The surface covered by the binder was largely helical, a spread of aromatic and aliphatic side chains interspersed with polar groups and adjoined by a loop. It belonged to the SIS domain of glutamine--fructose-6-phosphate aminotransferase [isomerizing] from Wigglesworthia glossinidia brevipalpis. The binder was a three-helix miniprotein of 65 residues.

Target sequence: FNKTIKYIKHIKLVACGSSYNSAMVSKYWFEKFAGLSCNIEIASEFCYRKIVICKNSLLIFLSQSGETADILSALRLIKKFNYVFSISICNTPESSLIRESEISILTHAGVEISVASTKTFTTQLTALLMLISHICYIRKI

Starting binder: SSPVERFFRGEGKWSPSELREMFKTMMLEGLRTYRGSVAKNLNTPRNRRLYRFVTKRIRELEAAQ

Here is the predicted structure of the unmutated complex.
């Protein structure tokens, strides 16, 4: 995984509902702190378009429940491509999204750097910041 | 360069409290930037609700220790 992160050039965030707002905020962070191209896809629309196969792309799936049908459909669709890399960020342990993902981040995991908020939106943002900082560390930014 | 820039470059060592303050700063910056973008078009009830939602999250974060 870390070797793959070293060569990533593009981020694509896949989200529905309130997770779209988390994606919009994190797009700013990916661009500013990691210097990575970042686009956001609405999961329902993603499944209806021709899948764009970009080398050196990382797809990030955002879901609170991990049971959102459009998110799961999008994950299953991209898994048919061996060269597509993905990470799921989910608020719910043992969800379908977590079970079907090769790499996942659970937002409930306590970290000493978390701000004092348990709101779903804020915990998704914290997980995204942790991911971005890991990416920057691996890439020596 | 700012403390945030130094952090992402892997420069220095950071205590848990320093990391919390740094992440709080980054979250506020991101939320305020997003709110500013939403504020460019408050003609729809959806964007007015979103503006209030993001503002509430900013206030909660500002009050956190």
């Amino acid at each position: 995984f870390n070797k793959t992160i070293k060569y990533i050039k593009h981020i694509k965030l896949v989200a529905c509902g309130s997770s779209y707002n988390s994606a919009m905020v994190s797009k700013y962070w990916f661009e500013k702190f990691a210097g990575l191209s970042c686009n956001i896809e609405i999961a329902s629309e993603f499944c209806y378009r021709k899948i764009v196969i970009c080398k050196n792309s990382l797809l990030i799936f955002l879901s609170q429940s991990g049971e959102t049908a459009d998110i799961l459909s999008a994950l299953r669709l991209i898994k048919k491509f061996n060269y597509v890399f993905s990470i799921s960020i989910c608020n719910t342990p043992e969800s379908s999204l977590i079970r079907e993902s090769e790499i996942s981040i659970l937002t409930h995991a306590g970290v000493e750097i978390s701000v004092a908020s348990t709101k779903t939106f804020t915990t998704q943002l914290t997980a995204l910041l942790m991911l971005i900082s890991h990416i920057c560390y691996i890439r020596k930014i | 360069s700012s403390p945030v820039e130094r952090f992402f470059r892997g420069e220095g060592k950071w205590s848990p409290s320093e990391l919390r303050e740094m992440f709080k700063t980054m979250m506020l910056e991101g939320l305020r930037t997003y709110r500013g973008s939403v504020a460019k078009n408050l003609n729809t009830p959806r964007n007015r609700r979103l503006y209030r939602f993001v503002t509430k999250r900013i206030r909660e974060l500002e009050a956190a220790q």

All structures and binding effects described here were computed, and experiments might show otherwise.

In the starting complex, the binder's first helix lay against target F33, S133 and C136. Its second ran across target M24, Y28, W29 and L129, and its third met target F121 and V115. Each mutant was made from, and compared with, the best design up to that point, called the incumbent.

## Mutant 1: M26V/R57V

With M26V/R57V, the binder was expected to bind more tightly. In the second helix, M26 had rested on target L129 and made a backbone hydrogen bond to target W29, whereas valine nestled against target W29, F33 and L129. In the third helix, V57 kept the arginine's contact with target F121 and added T118. The binder shifted, bringing its L50 to target N21 and its F53 and K56 to target T118, while its E29 left target Y28.

Compact nonpolar side chains plausibly suited both hydrophobic sites, although this comparison could not divide the credit. Both substitutions were carried forward.

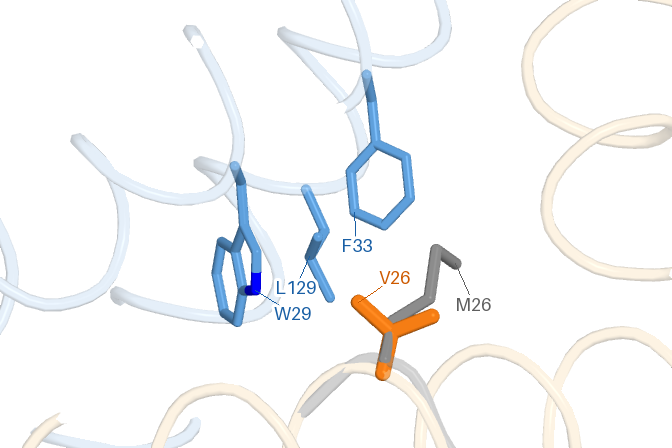
M26V beside target W29, F33 and L129, with the old side chain in gray, the new one in orange and target residues in blue. Throughout, dashed lines are the polar contacts of just the one model drawn; some don't hold up in repeat predictions, and the text doesn't count them.

## Mutant 2: G30F/V57S

Should the binder carry G30F/V57S, the prediction ran, its affinity would fall steeply. Binder G30 had grazed target V25, Y28 and W29, and V57 had rested on target T118 and F121. The mutant could not be placed reliably on the target. A ring may have found no room at the glycine site, and serine may have given up useful nonpolar contact, but the two effects were not separated.

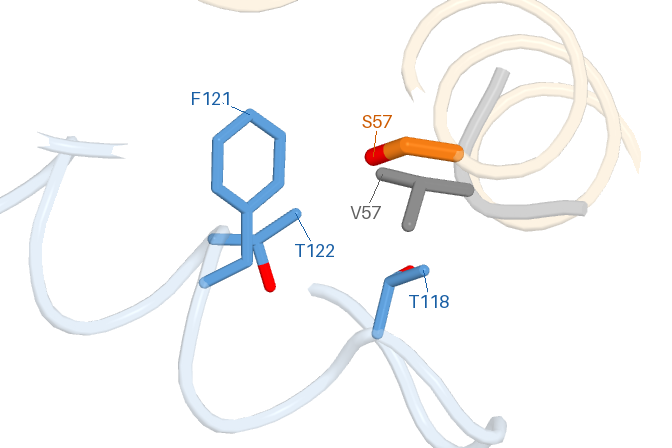
V57S with target T118, F121 and T122.

## Mutant 3: Y34F

The modeled complex suggested that Y34F tightened binding relative to the incumbent. The tyrosine, in the second helix, had lain against target N21, M24 and V25 and hydrogen-bonded to N21. Phenylalanine kept only the contacts with M24 and V25. A partly buried hydroxyl must shed water, and this hydrogen bond may not have repaid that cost. The mutant became the incumbent.

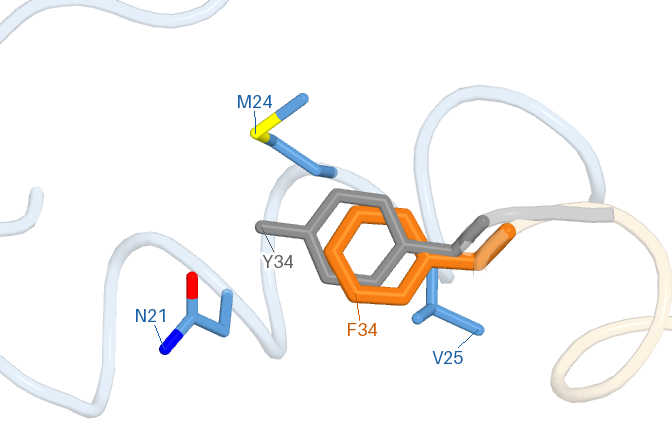
Y34F with target N21, M24 and V25.

## Mutant 4: E60T

Once E60T was engineered into the binder, the target was predicted to find it a far looser partner. From the third helix, E60 had leaned on target T118 and formed a hydrogen bond with it. Threonine made no lasting contact with the target. Although also capable of hydrogen bonding, it was probably too short to span the gap.

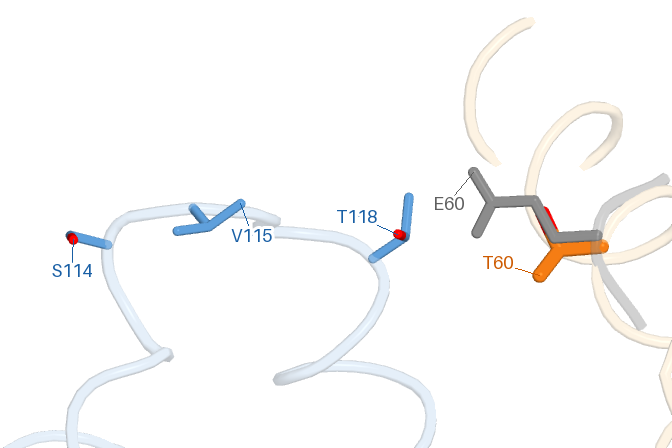
E60T near target S114, V115 and T118.

## Mutant 5: E60F

Computed binding by the E60F mutant trailed far behind that of the incumbent. The substitution replaced the glutamate that bonded to target T118 with a bulky ring unable to make the same bond. No trustworthy complex emerged, so the ring's contacts were unknown. Together with the threonine result, this suggested a need for both reach and polarity, and E60 stayed.

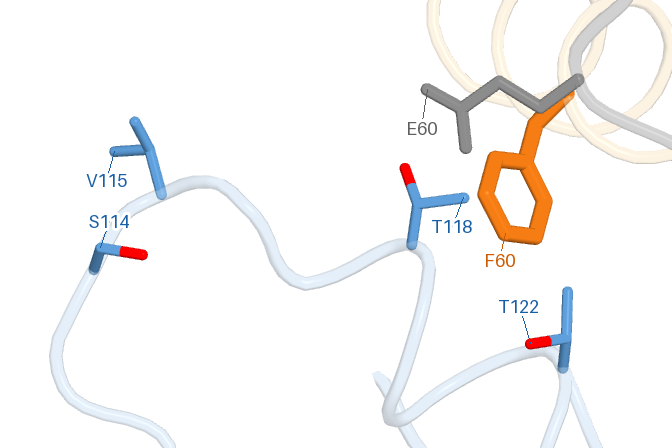
E60F with target S114, V115, T118 and T122.

## Mutant 6: F53I

Taken on its own, F53I appeared in the model to disfavor binding strongly. The third-helix phenylalanine had covered target T118 and F121, while isoleucine reached only F121. Other contacts rearranged: binder V4 and V26 left target F33, and binder G30 and L31 engaged target W29. A flat aromatic face presumably bridged this part of the surface better than a branched aliphatic chain could.

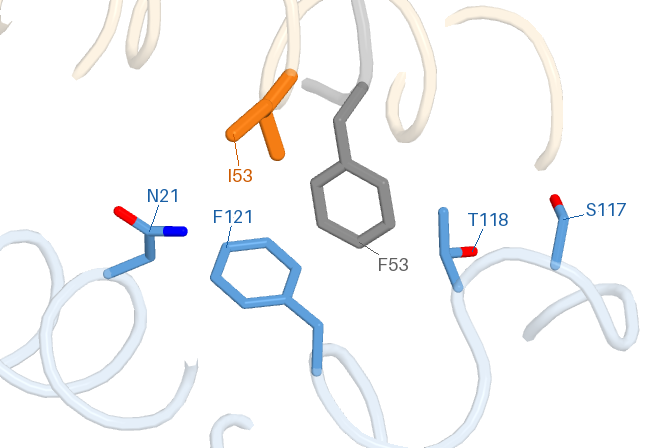
F53I among target N21, S117, T118 and F121.

## Mutant 7: V26P

With V26P, the binder was expected to bind much less tightly. The valine's contacts with target W29, F33 and L129 disappeared, and proline merely brushed target Y137 in a displaced complex. The binder's first helix also lost contacts with target F33 and S133. Proline lacks the amide hydrogen needed within a helix, so distortion of the second helix was a likely cause.

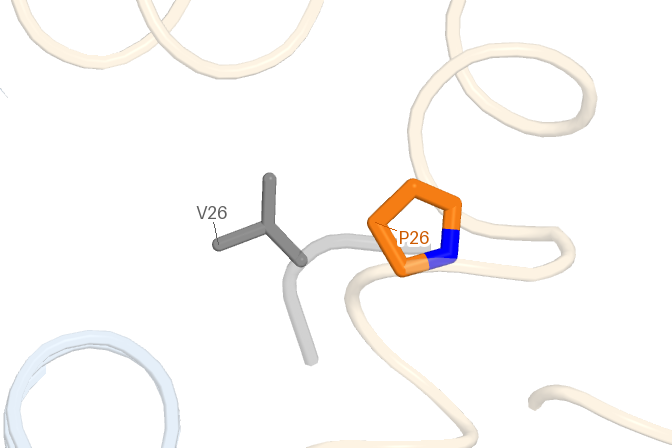
V26P, with the old binder superimposed on the new pose.

## Mutant 8: F7T

Were the binder to carry F7T, its predicted affinity would fall. In the first helix, F7 had lain against target S133, but threonine found no stable partner. Binder L31 also lost touch with target L125. The small, beta-branched residue probably could not reach the surface covered by the ring, and the incumbent stood.

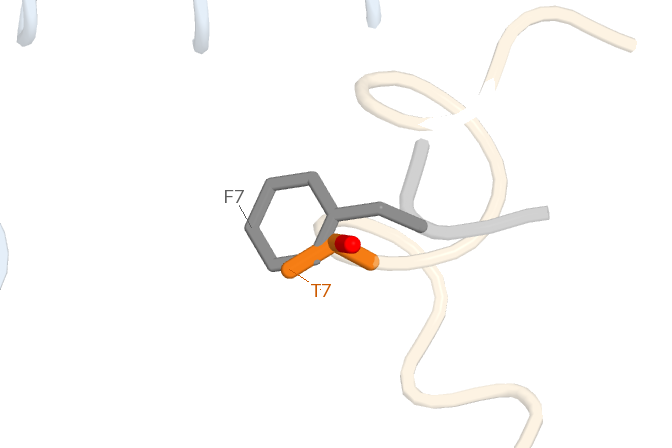
F7T, with the old binder overlaid on the new pose.

## Mutant 9: L31V

Modeling suggested that L31V, set against the incumbent, tightened binding. The second-helix leucine had pressed on target F121 and L125, whereas valine only skimmed those residues and target V25. Farther away, binder L61 gained a contact with target T122. The lighter local contacts did not explain the improvement, though a smaller side chain may have eased crowding. V31 was carried forward.

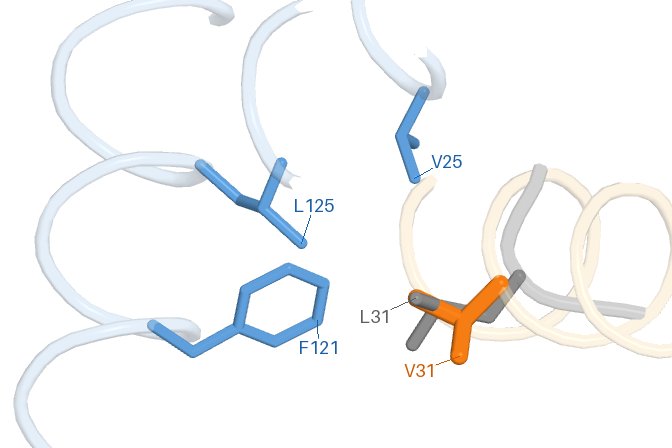
L31V with target V25, F121 and L125.

## Mutant 10: F8W/R9K

With F8W/R9K built into its first helix, the binder was predicted to be a looser partner for the target. F8 had sat among target F33, I132, S133 and C136, and tryptophan retained only S133. The backbone hydrogen bond between binder R9 and target K140 vanished, leaving lysine with no persistent contact, and binder L61 left target T122. The larger indole may have fitted poorly, but neither substitution was tested alone.

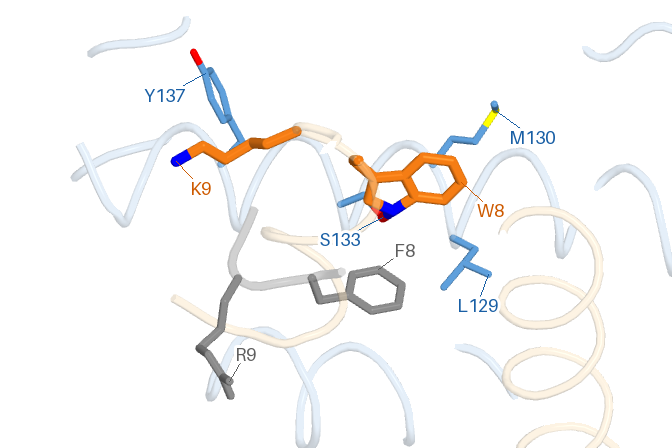
F8W/R9K near target L129, M130, S133 and Y137, with the old binder laid onto the new pose.

## Mutant 11: F7N

Predicted binding by the F7N mutant fell short of the incumbent's. Like threonine, asparagine gave up the ring's contact with target S133 and established nothing durable in its place. Binder L61 again parted from target T122. Both small polar replacements pointed to a preference for a large nonpolar side chain, even opposite a serine.

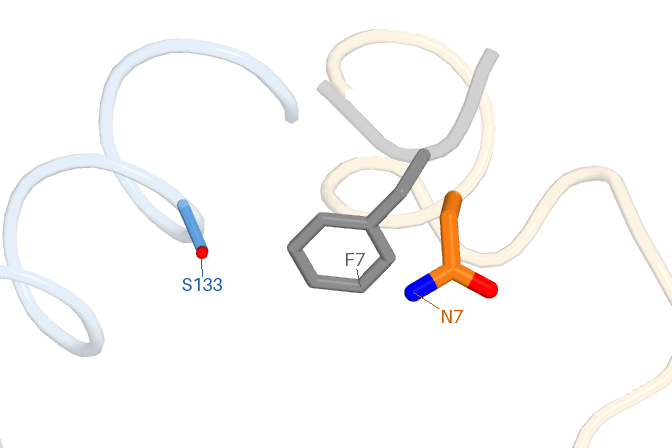
F7N beside target S133.

## Mutant 12: T33W

By itself, T33W appeared to favor binding in the model. In the incumbent, this second-helix threonine had no consistent contact with the target. Tryptophan extended onto target M24 and Y28, and binder E29 settled against Y28 as well, although binder L61 lost target T122. The broad indole likely covered methionine and tyrosine surface that threonine had left exposed. This mutant became the incumbent.

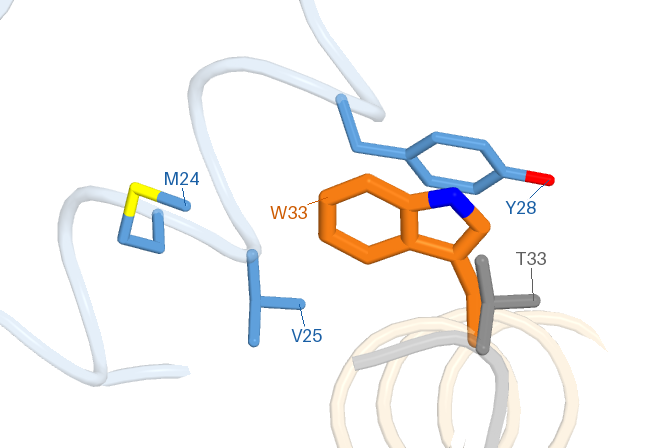
T33W with target M24, V25 and Y28.

## Mutant 13: V26M

With V26M, which restored the starting residue, the binder was expected to bind less tightly. Methionine recovered the backbone hydrogen bond to target W29 and still met target L129, but it lacked valine's close fit against target W29 and F33. Binder F8 also left target S133. The reversion isolated position 26 and supported a contribution from valine itself, probably through its shape. Valine was retained.

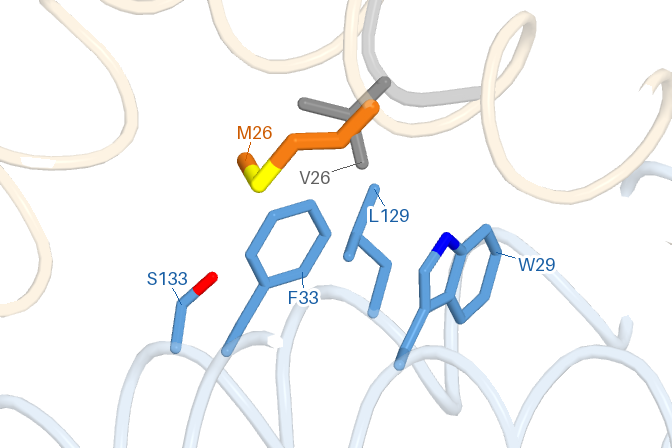
V26M among target W29, F33, L129 and S133.

## Mutant 14: G30W

Should the binder carry G30W, the model indicated, its affinity would drop sharply. Glycine had faced target V25, Y28 and W29 with only glancing contact, and with tryptophan no credible bound arrangement was found. The glycine's sparse contacts probably marked a close approach of the binder's second helix to the target, with no cavity to fill.

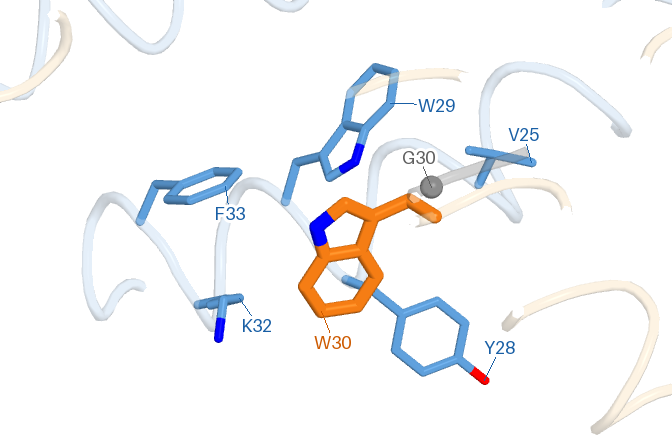
G30W with target V25, Y28, W29, K32 and F33.

## Mutant 15: R9W

The modeled complex suggested that R9W loosened binding relative to the incumbent, in which the arginine only just reached target K140. Tryptophan lay against target A34 and C136, hydrogen-bonded to the backbone of target F33 and made a backbone hydrogen bond to K140. Binder F7 gained target L129, and binder F8 gained target W29 and I132.

These additions did not account for the result. They may have been outweighed by the separation of binder F8 from target S133 and of binder V26 from target F33.

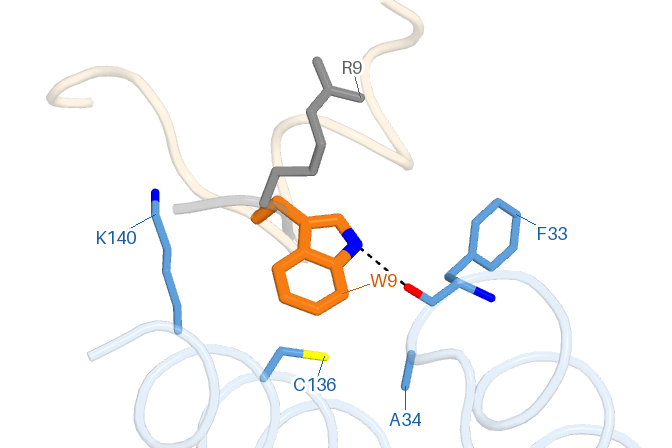
R9W with target F33, A34, C136 and K140.

## Mutant 16: E29I/V31F

When E29I/V31F was introduced, the target was predicted to find the binder a much looser partner. Binder E29 had rested on target Y28, hydrogen-bonded to it and formed a salt bridge with target K32, while binder V31 had met target F121. The mutant yielded no dependable complex. Isoleucine could supply neither polar interaction, and phenylalanine may have crowded a site where valine had outranked leucine, but either could have been responsible.

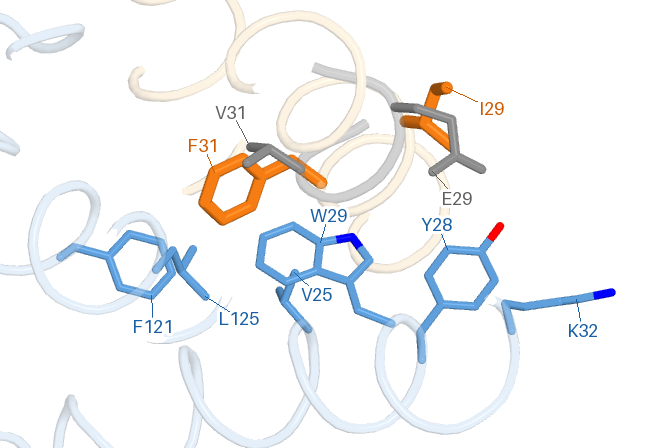
E29I/V31F with target V25, Y28, W29, K32, F121 and L125.

## Mutant 17: F8L/W33D

Modeled binding by the F8L/W33D mutant lagged far behind that of the incumbent. Binder L8 kept target F33 and S133, added a backbone hydrogen bond to S133 and exchanged target C136 for I132. Binder D33 lost target M24 but stayed against target Y28, hydrogen-bonding to it and forming a salt bridge with target K32. The binder moved, drawing its V26 and M27 off target W29. This comparison alone could not assign the loss to either substitution.

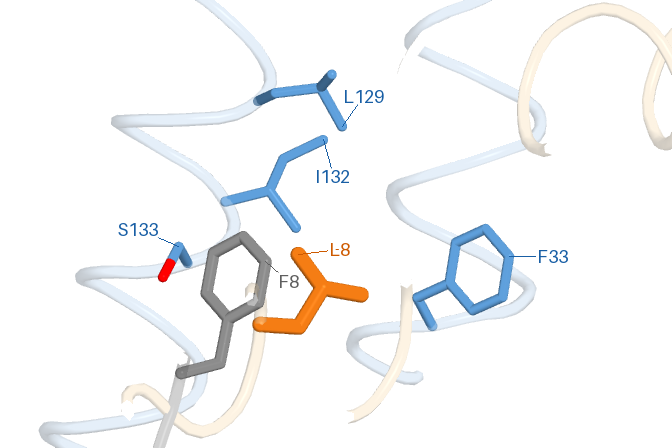
F8L near target F33, L129, I132 and S133, with the old binder superimposed on the new pose.

## Mutant 18: G30L

Taken alone, G30L appeared to disfavor computed binding strongly. With leucine in place of the glycine that skirted target V25, Y28 and W29, the binder again had no convincing position on the target. An aliphatic side chain thus fared like the aromatic ones, which implicated bulk as the common difficulty.

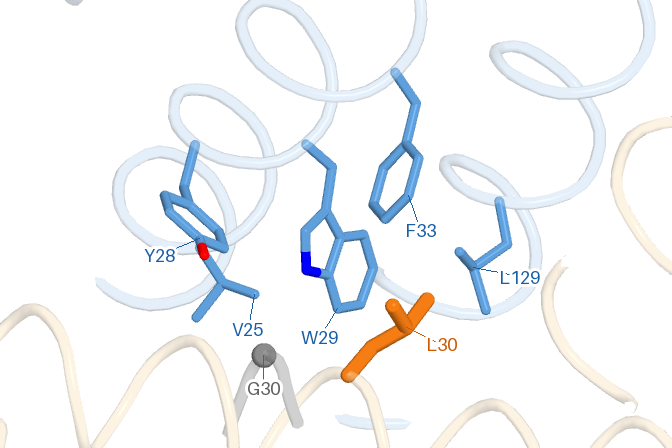
G30L with target V25, Y28, W29, F33 and L129.

## Mutant 19: W33D

With W33D, the binder was expected to bind far less tightly. Aspartate again surrendered target M24, remained on target Y28, and gained a hydrogen bond to Y28 and a salt bridge with target K32. The complex shifted, so that binder V26 lost target W29 and F33, and binder M27 lost target W29. This substitution was therefore sufficient for a large predicted loss without F8L. The new polar bonds apparently could not replace the nonpolar burial that was forfeited.

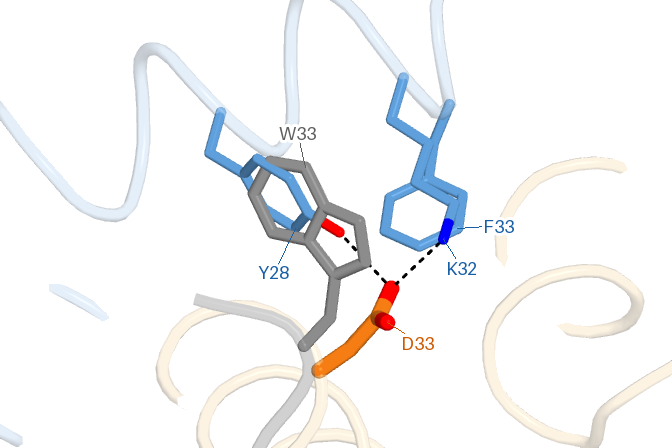
W33D near target Y28, K32 and F33, with the old binder overlaid on the new pose.

## The resulting interface

The best design overall was mutant 12, which carried M26V/L31V/T33W/Y34F/R57V. It was predicted to bind far better than the starting design, and its interface was modeled with confidence.

Final binder: SSPVERFFRGEGKWSPSELREMFKTVMLEGVRWFRGSVAKNLNTPRNRRLYRFVTKVIRELEAAQ

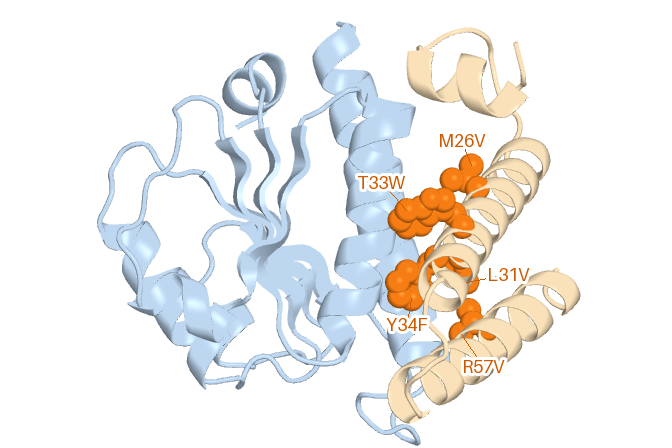
The whole final complex, with the target in pale blue, the binder in pale orange and side chains that differ from the start as orange spheres.

The predictions favored a mainly nonpolar interface centered on the binder's second helix. Compact V26 fitted against target W29, F33 and L129, flanked by binder F23 and M27, which were never varied. Glycine was preferred at binder position 30 and valine at 31. Aromatic rings suited binder positions 33 and 34, with tryptophan over target M24 and Y28 and phenylalanine over target N21, M24 and V25.

On the other helices, the predictions favored phenylalanines at binder positions 7 and 8, around target S133, and at 53, which joined binder V57 on target T118 and F121. The best-supported polar requirement was the long reach of binder E60 to target T118. Binder E29 complemented target Y28 and K32, although its contribution was never isolated.

The predictions disfavored bulk at binder position 30, proline or methionine at 26, small polar residues at 7, tryptophan at 9, aspartate at 33, isoleucine at 53, and threonine or phenylalanine at 60. Added hydrogen bonds and salt bridges were no assurance of better predicted binding when they came at the expense of the fit around target W29 and F33.